User: What is the target, and where does the binder sit?

Expert: It is a Streptomyces protein containing a peptidoglycan-binding domain. The site spans a helix, neighbouring loops and strands, mixing hydrophobic and charged side chains. A model predicts all structures and binding effects here; none is measured.

User: The target sequence is: MRPNAWKRTLATVAAVAGLAAGSLAGASAGVAAPADSAKSPSAAAAYPTCNSAKTVDAGTTYGTVRQPYYTGTGSRNCVMGIGARSAGVTRLQLNLNACYGRIGVHLTVDGVYGTNTSNAVKAVQRHVGVAADGIYGPMTRRSMNWDTSRLGCQNLGI

The starting 85-residue minibinder is: MEIIKVSDVDEKVEEYLRGRFGLGLSPHLRKITVNGKNLFVAVKEDGAAEPYRWDEDFTDEELEQFEEAIVKVVAEVKKKLKEEQ

Co-folded model of the target and the binder:
């Protein structure tokens, strides 16, 4: 039976900024066009908007996390920006409050991705060293801390 | 989906939560119940919310319902604070 574990917010290690391997197409275009032919889609254009949250396995040590996802594909490769309103936004707000209170993030948990949520995401993006556009997406997801069921906030690269 | 209930936290549970997590008097505590499973949420005056739960077997559907209920609890707390007069 277990744990009388209650959620805690303890981000002890600013572990390595895990390289976000995901979206790098690895386009080793040989000709002078890698930047041109490696057209990175905008977060809003390339991915659907996250509309829900799902439980993700974080291994035996950490247990689980809950992350935004898109129900149409079942994928966490989805984005949210200003104007989004969903359970995915709620999940992001809860995680930002849990893991980033010490850098000043304190969001109303209203399920609405407004300016306050965008600014909090920008602050986290700057903190973890990715492009700070205020848009939640796969790169930000893999780079930020997530509140685990067993050991609080961790940088898991997932 | 089963019945979602939001209720006040029992005095002994409230004392335990405030003591164990160092909450003081500030956050407003609520209990959310789905399918007989409980999640406790602390809501600050600015709408920040922090859930506290037993490490039990929750389905994704149940967790989604807890998270939706948290939004409603936050709205309720903010409304009560605006009506404080």
């Amino acid at each position: 039976m277990r744990p009388n574990a209650w959620k805690r917010t303890l981000a002890t290690v600013a572990a390595v900024a895990g390289l976000a391997a995901g979206s790098l197409a690895g386009a080793s275009a040989g000709v002078a066009a890698p930047a041109d032919s490696a057209k990175s889609p905008s977060a809003a254009a390339a991915y659907p908007t996250c509309n829900s949250a799902k439980t993700v396995d974080a291994g035996t040590t950490y247990g689980t996390v809950r992350q935004p996802y898109y129900t149409g594909t079942g994928s966490r490769n989805c984005v949210m920006g200003i104007g989004a309103r969903s359970a995915g936004v709620t999940r992001l707000q809860l995680n930002l409050n849990a893991c980033y209170g010490r850098i000043g993030v304190h969001l109303t948990v209203d399920g609405v991705y407004g300016t306050n949520t965008s600014n909090a995401v920008k602050a986290v993006q700057r903190h973890v060293g990715v492009a700070a556009d205020g848009i939640y997406g796969p790169m930000t997801r893999r780079s930020m801390n997530w509140d685990t069921s067993r050991l609080g906030c961790q940088n898991l690269g997932i | 989906m089963e019945i979602i209930k939001v209720s006040d936290v029992d005095e002994k549970v409230e004392e335990y939560l405030r003591g164990r997590f160092g909450l003081g008097l500030s956050p407003h505590l609520r209990k959310i119940t789905v399918n007989g499973k409980n999640l406790f949420v602390a809501v600050k005056e600015d709408g920040a919310a922090e859930p506290y739960r037993w490490d039990e077997d929750f389905t994704d559907e149940e967790l989604e319902q807890f998270e939706e209920a948290i939004v409603k609890v936050v709205a309720e707390v903010k409304k009560k604070l605006k009506e404080e007069q």

How do they meet?

Expert: The binder's second helix pairs Asp60 and Glu67 with target arginines and rests hydrophobic side chains on target Leu94 and Val109. Its fourth strand also meets Val109, and its first helix touches target Trp6.

User: Is the binder replacement K78R predicted to strengthen or weaken binding?

Expert: Neither; predicted binding stays about the same, so the start remains the running best. Arginine rests on target Thr108, which lysine only grazes, while binder Tyr16 and Trp54 leave target Trp6.

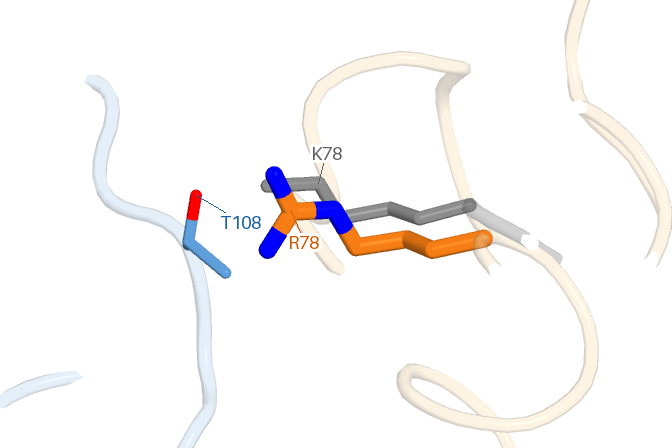
K78R near target Thr108, with the old side chain gray, the new orange and target residues blue. The close-ups each come from a single predicted structure, whose polar contacts are dashed; the text goes by what most predictions agree on, which may be fewer bonds.

User: Does E50R give the target a stronger partner?

Expert: Yes, a stronger predicted partner, and the new running best. Glutamate on the fourth strand has no steady contact, whereas arginine lies against target Asn97 and Ala98, plausibly adding buried surface. The binder shifts, bringing its Lys44 onto target His106.

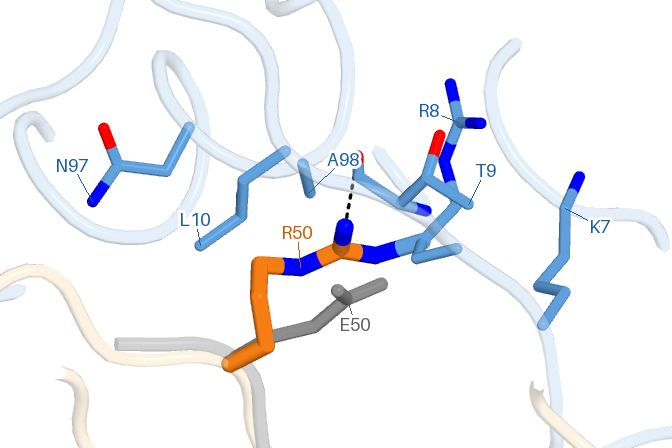
E50R with target Asn97, Ala98 and Lys7 through Leu10.

User: Would you keep I70V or drop it?

Expert: Drop it; predicted binding suffers. Isoleucine in the second helix presses on target Leu94, but valine, one carbon smaller, only brushes it and Val109. This hydrophobic patch seems to need the extra reach.

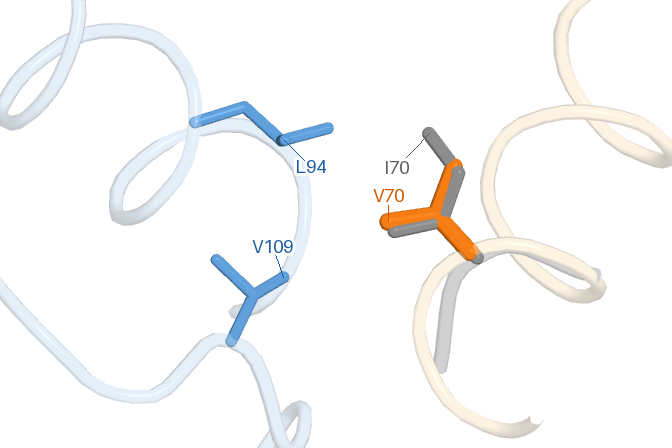
I70V with target Leu94 and Val109.

User: Does combining G47A, R53P and L63Y do anything to binding?

Expert: Yes, it weakens predicted binding, so the variant is dropped. Binder Ala47 touches target Thr108, and Tyr63, like leucine, meets target Arg66. However, binder positions 46, 47 and 53 lose backbone hydrogen bonds to target Thr108, Val109 and Trp6, respectively. No single replacement can be blamed.

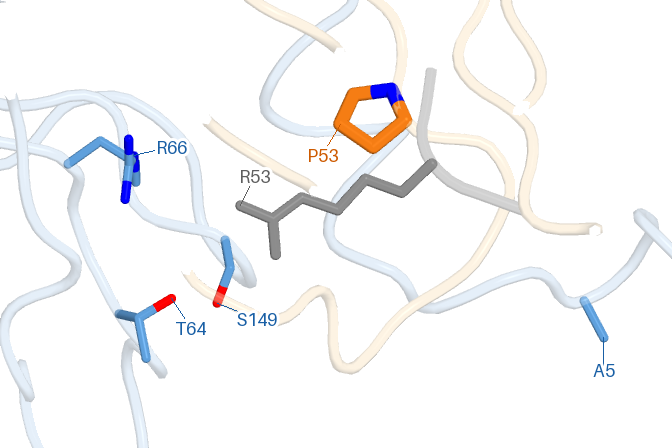
R53P with target Ala5, Thr64, Arg66 and Ser149.

User: Do G19E, P51A and L63Y together strengthen or weaken binding?

Expert: They are predicted to strengthen it and become the running best. Binder position 19 has no steady contact, and Ala51 largely gives up proline's contact with target Leu94. Tyr63 lies against target Arg66, while binder Glu67 settles against target Arg91. An aromatic ring suits arginine's flat, charged end, though the credit cannot be divided.

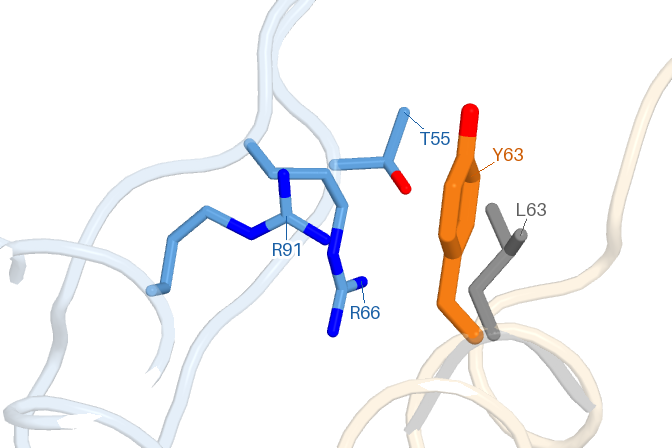
L63Y with target Thr55, Arg66 and Arg91.

User: Does E67N make a stronger partner?

Expert: No, a much weaker one in the prediction. Glutamate forms salt bridges with target Arg66 and Arg91. Shorter, neutral asparagine loses them and rests on target Thr90, suggesting that charge and reach matter here.

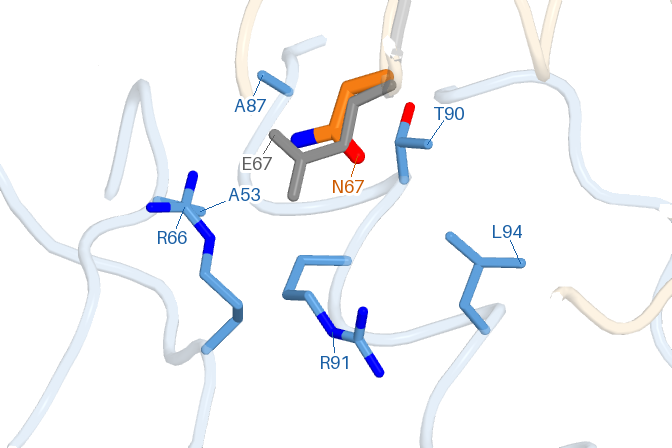
E67N with target Arg66, Thr90, Arg91 and Leu94.

User: Keep or drop R50K?

Expert: Drop it; modelled binding suffers. Lysine retains the charge and the contacts with target Asn97 and Ala98, so these don't explain the loss. Arginine's broader tip may cover that surface better.

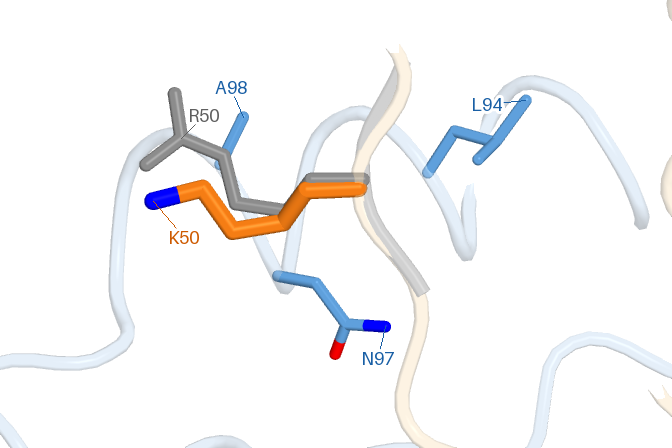
R50K with target Leu94, Asn97 and Ala98.

User: Does Y63R affect binding?

Expert: Yes, it greatly weakens predicted binding. Arginine gains a hydrogen bond to target Thr64 but replaces the ring beside target Arg66 with a like charge. Repulsion may explain why the binder shifts and its Asp60 loses the salt bridge to Arg66.

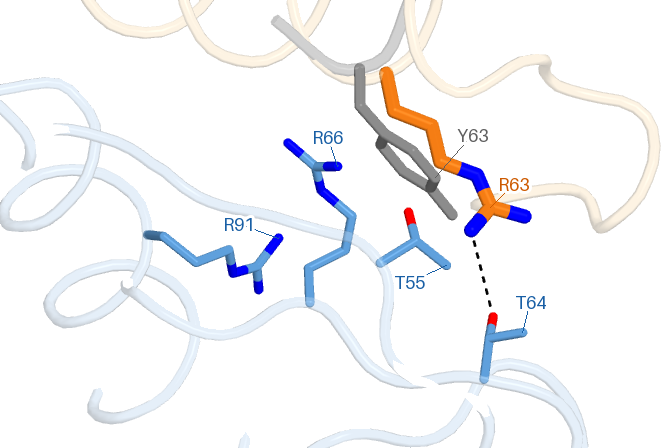
Y63R with target Thr55, Thr64, Arg66 and Arg91.

User: Do L17P, A48E, R53H and V71W strengthen or weaken binding?

Expert: They are predicted to weaken it greatly, leaving no reliable arrangement. In the running best, Ala48 touches target His106, and Val71 fits against target Thr90 and Asp110. Tryptophan might crowd that spot, or proline disrupt the first helix, but the causes are inseparable.

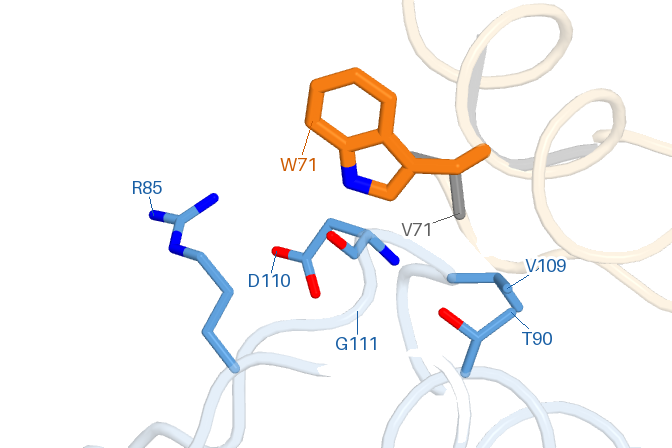
V71W laid onto the earlier design's pose, with target Thr90, Val109 and Asp110.

User: Do Y16W, R50A and E64K give a stronger partner?

Expert: No, a far weaker predicted partner. Binder Trp16 reaches target Trp6, and position 64 still only skims the target. Ala50 gives up target Asn97 and Ala98, a plausible cost given the other variants at 50, though not isolated here.

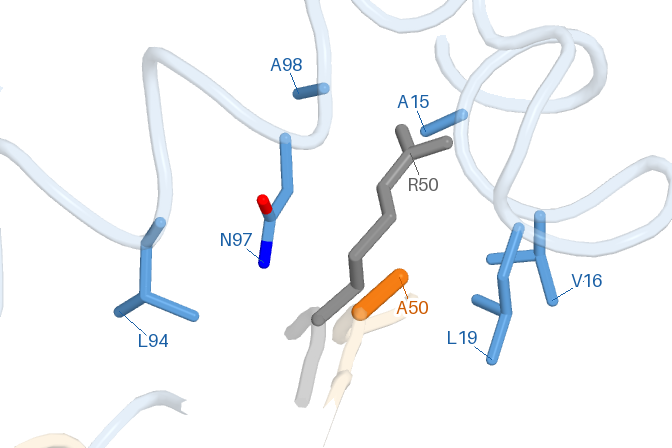
R50A with target Val16, Asn97 and Ala98.

User: Would you keep A48K, R53E and Y63E?

Expert: Drop them; predicted binding falls sharply, with no dependable placement. They add or reverse charges near target His106, Ser149 and Arg66, respectively. Glutamate might seem to suit Arg66, but this combination cannot test that alone.

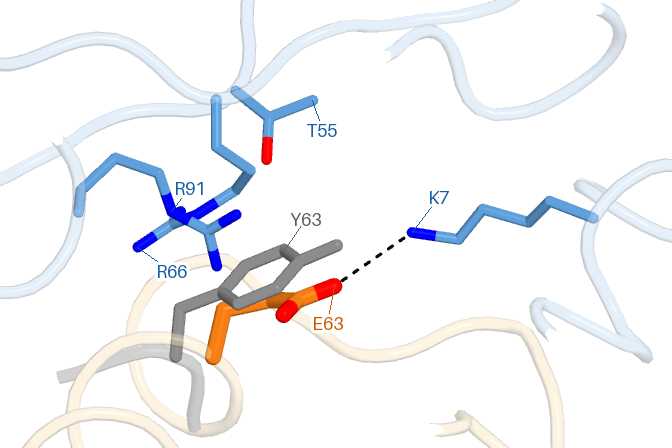
Y63E with target Lys7, Thr55, Arg66 and Arg91.

User: Does Y16I do anything?

Expert: Not really; it is predicted to be neutral and isn't carried forward. Neither side chain holds a steady target contact from the first helix.

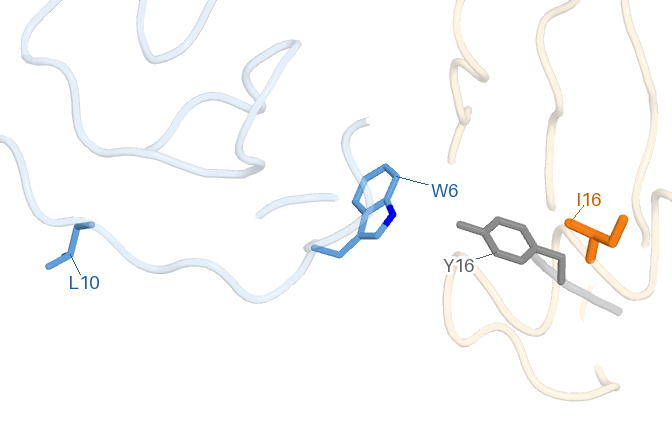
Y16I with target Trp6 and Leu10.

User: Does A49P strengthen or weaken binding?

Expert: It is predicted to weaken it greatly. Both residues touch target Val109, but proline has no amide hydrogen, which probably explains losing alanine's backbone hydrogen bond to target Asn97. The binder shifts, its Asp46 and Gly47 lose their backbone bonds too, and its Arg50 leaves Asn97.

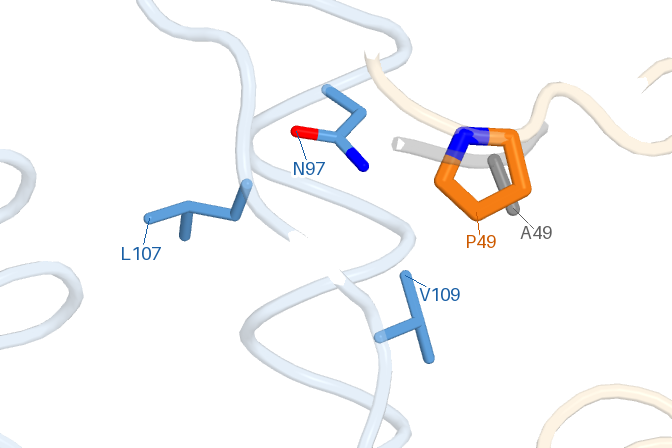
A49P with target Asn97, Leu107 and Val109.

User: Does Y16E give a stronger partner?

Expert: Yes, a stronger predicted partner, and the new running best. Like tyrosine, glutamate makes no steady contact. The binder shifts, its Lys78 meets target Thr108, and its Asp46 and Gly47 lose their backbone hydrogen bonds to the target. These changes don't readily explain the gain.

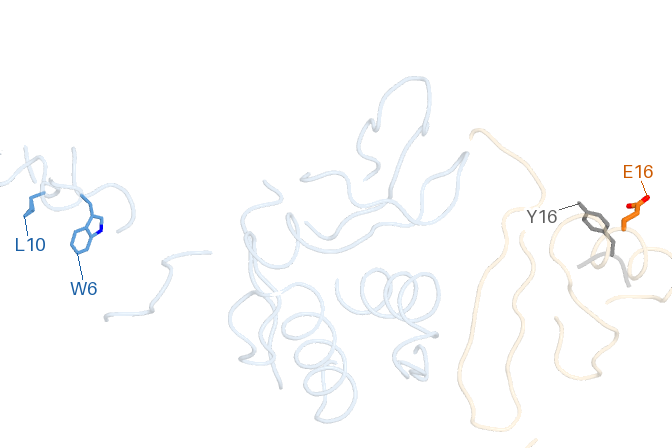
Y16E with target Trp6 and Leu10.

User: Keep or drop G47A on its own?

Expert: Drop it; predicted binding suffers. Glycine and alanine both only graze target Leu107 and Thr108, with alanine also brushing Val109. Binder Lys78 leaves target Thr108 and binder Glu67 meets target Thr90, but the cause is unclear.

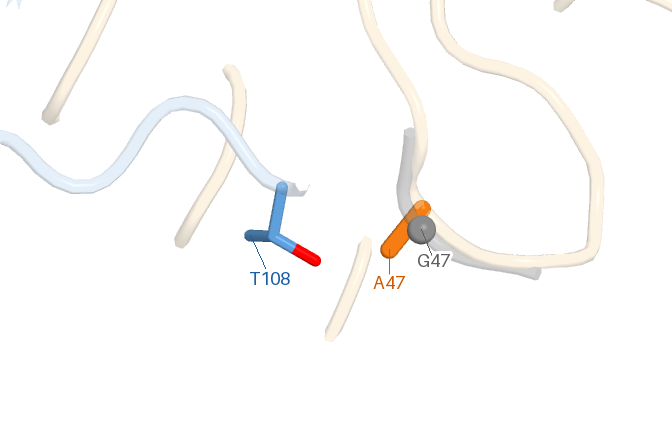
G47A near target Thr108, with the old binder laid onto the new pose.

User: Do V9L, E15R, G47A and A48S together affect binding?

Expert: Yes, they strengthen predicted binding and become the running best. Binder positions 9 and 15 have no steady contact, Ala47 skims target Leu107 and Thr108, and Ser48 rests on target His106 as alanine does. G47A alone is unfavorable, so the other replacements presumably outweigh or alter its effect; the contacts don't show how.

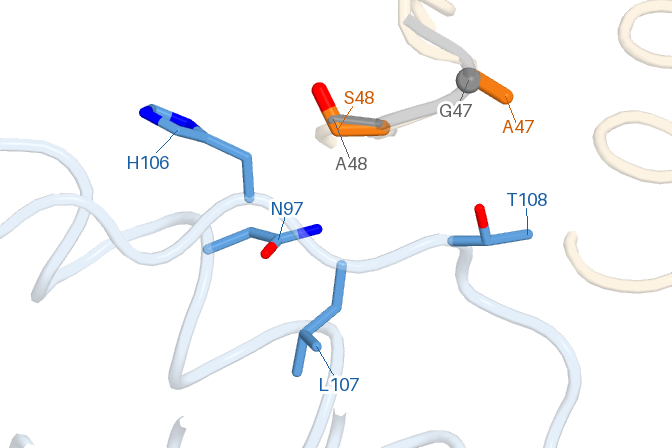
A48S and G47A with target Asn97, His106, Leu107 and Thr108.

User: Do A49P, A51G and V74Q strengthen or weaken binding?

Expert: They are predicted to weaken it greatly, and the complex becomes uncertain. A49P is already costly alone. Glutamine also replaces a hydrophobic contact with target Val109, and glycine may loosen the strand near target Leu94, but neither is tested separately.

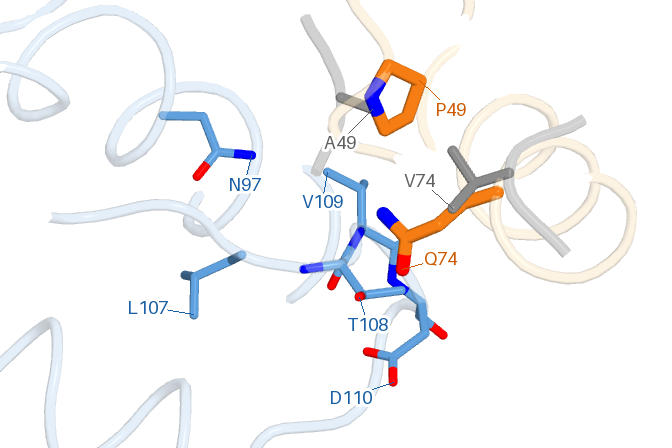
V74Q and A49P laid onto the earlier design's pose, with target Asn97, Val109 and Asp110.

User: Does Y63I give a stronger partner?

Expert: No, a weaker predicted one. Isoleucine still touches target Arg66, but binder Asp60 loses its salt bridge there and its hydrogen bond to target Thr55's backbone. Y63R costs the same bonds, suggesting that tyrosine helps hold this end of the helix in place.

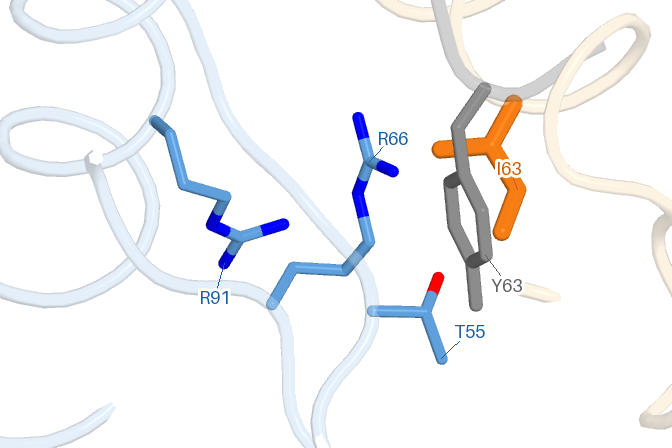
Y63I with target Thr55, Arg66 and Arg91.

User: Which design is best overall?

Expert: The one carrying V9L, E15R, Y16E, G19E, G47A, A48S, E50R, P51A and L63Y. It is predicted to bind far better than the start, with a confidently modelled interface.

Its sequence is: MEIIKVSDLDEKVERELRERFGLGLSPHLRKITVNGKNLFVAVKEDASARAYRWDEDFTDEEYEQFEEAIVKVVAEVKKKLKEEQ

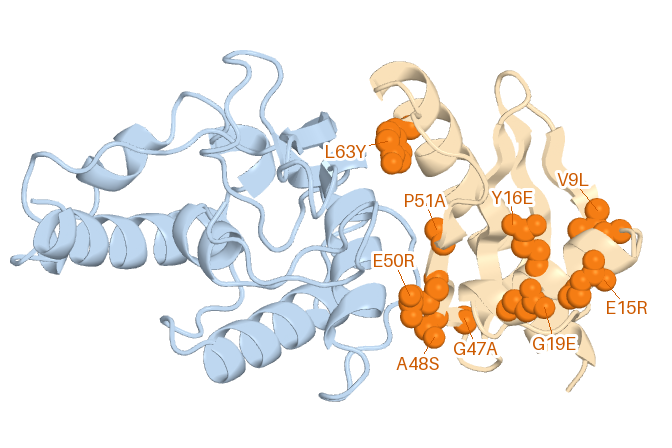
The final complex, target pale blue and binder pale orange, with side chains that differ from the start as orange spheres.

User: What does this target want from a binder?

Expert: Along the second helix, the predictions favor glutamate at 67 bridging target Arg66 and Arg91, tyrosine at 63 against Arg66, and isoleucine at 70 on target Leu94. The best design also retains Asp60 for target Thr55 and Arg66, Val71 against target Thr90 and Asp110, and Val74 on target Val109.

On the strand, they favor arginine at 50 across target Asn97 and Ala98, and alanine at 49 with its backbone free to bond to Asn97. They disfavor proline at 49, lysine at 50, arginine or isoleucine at 63, asparagine at 67 and the smaller valine at 70.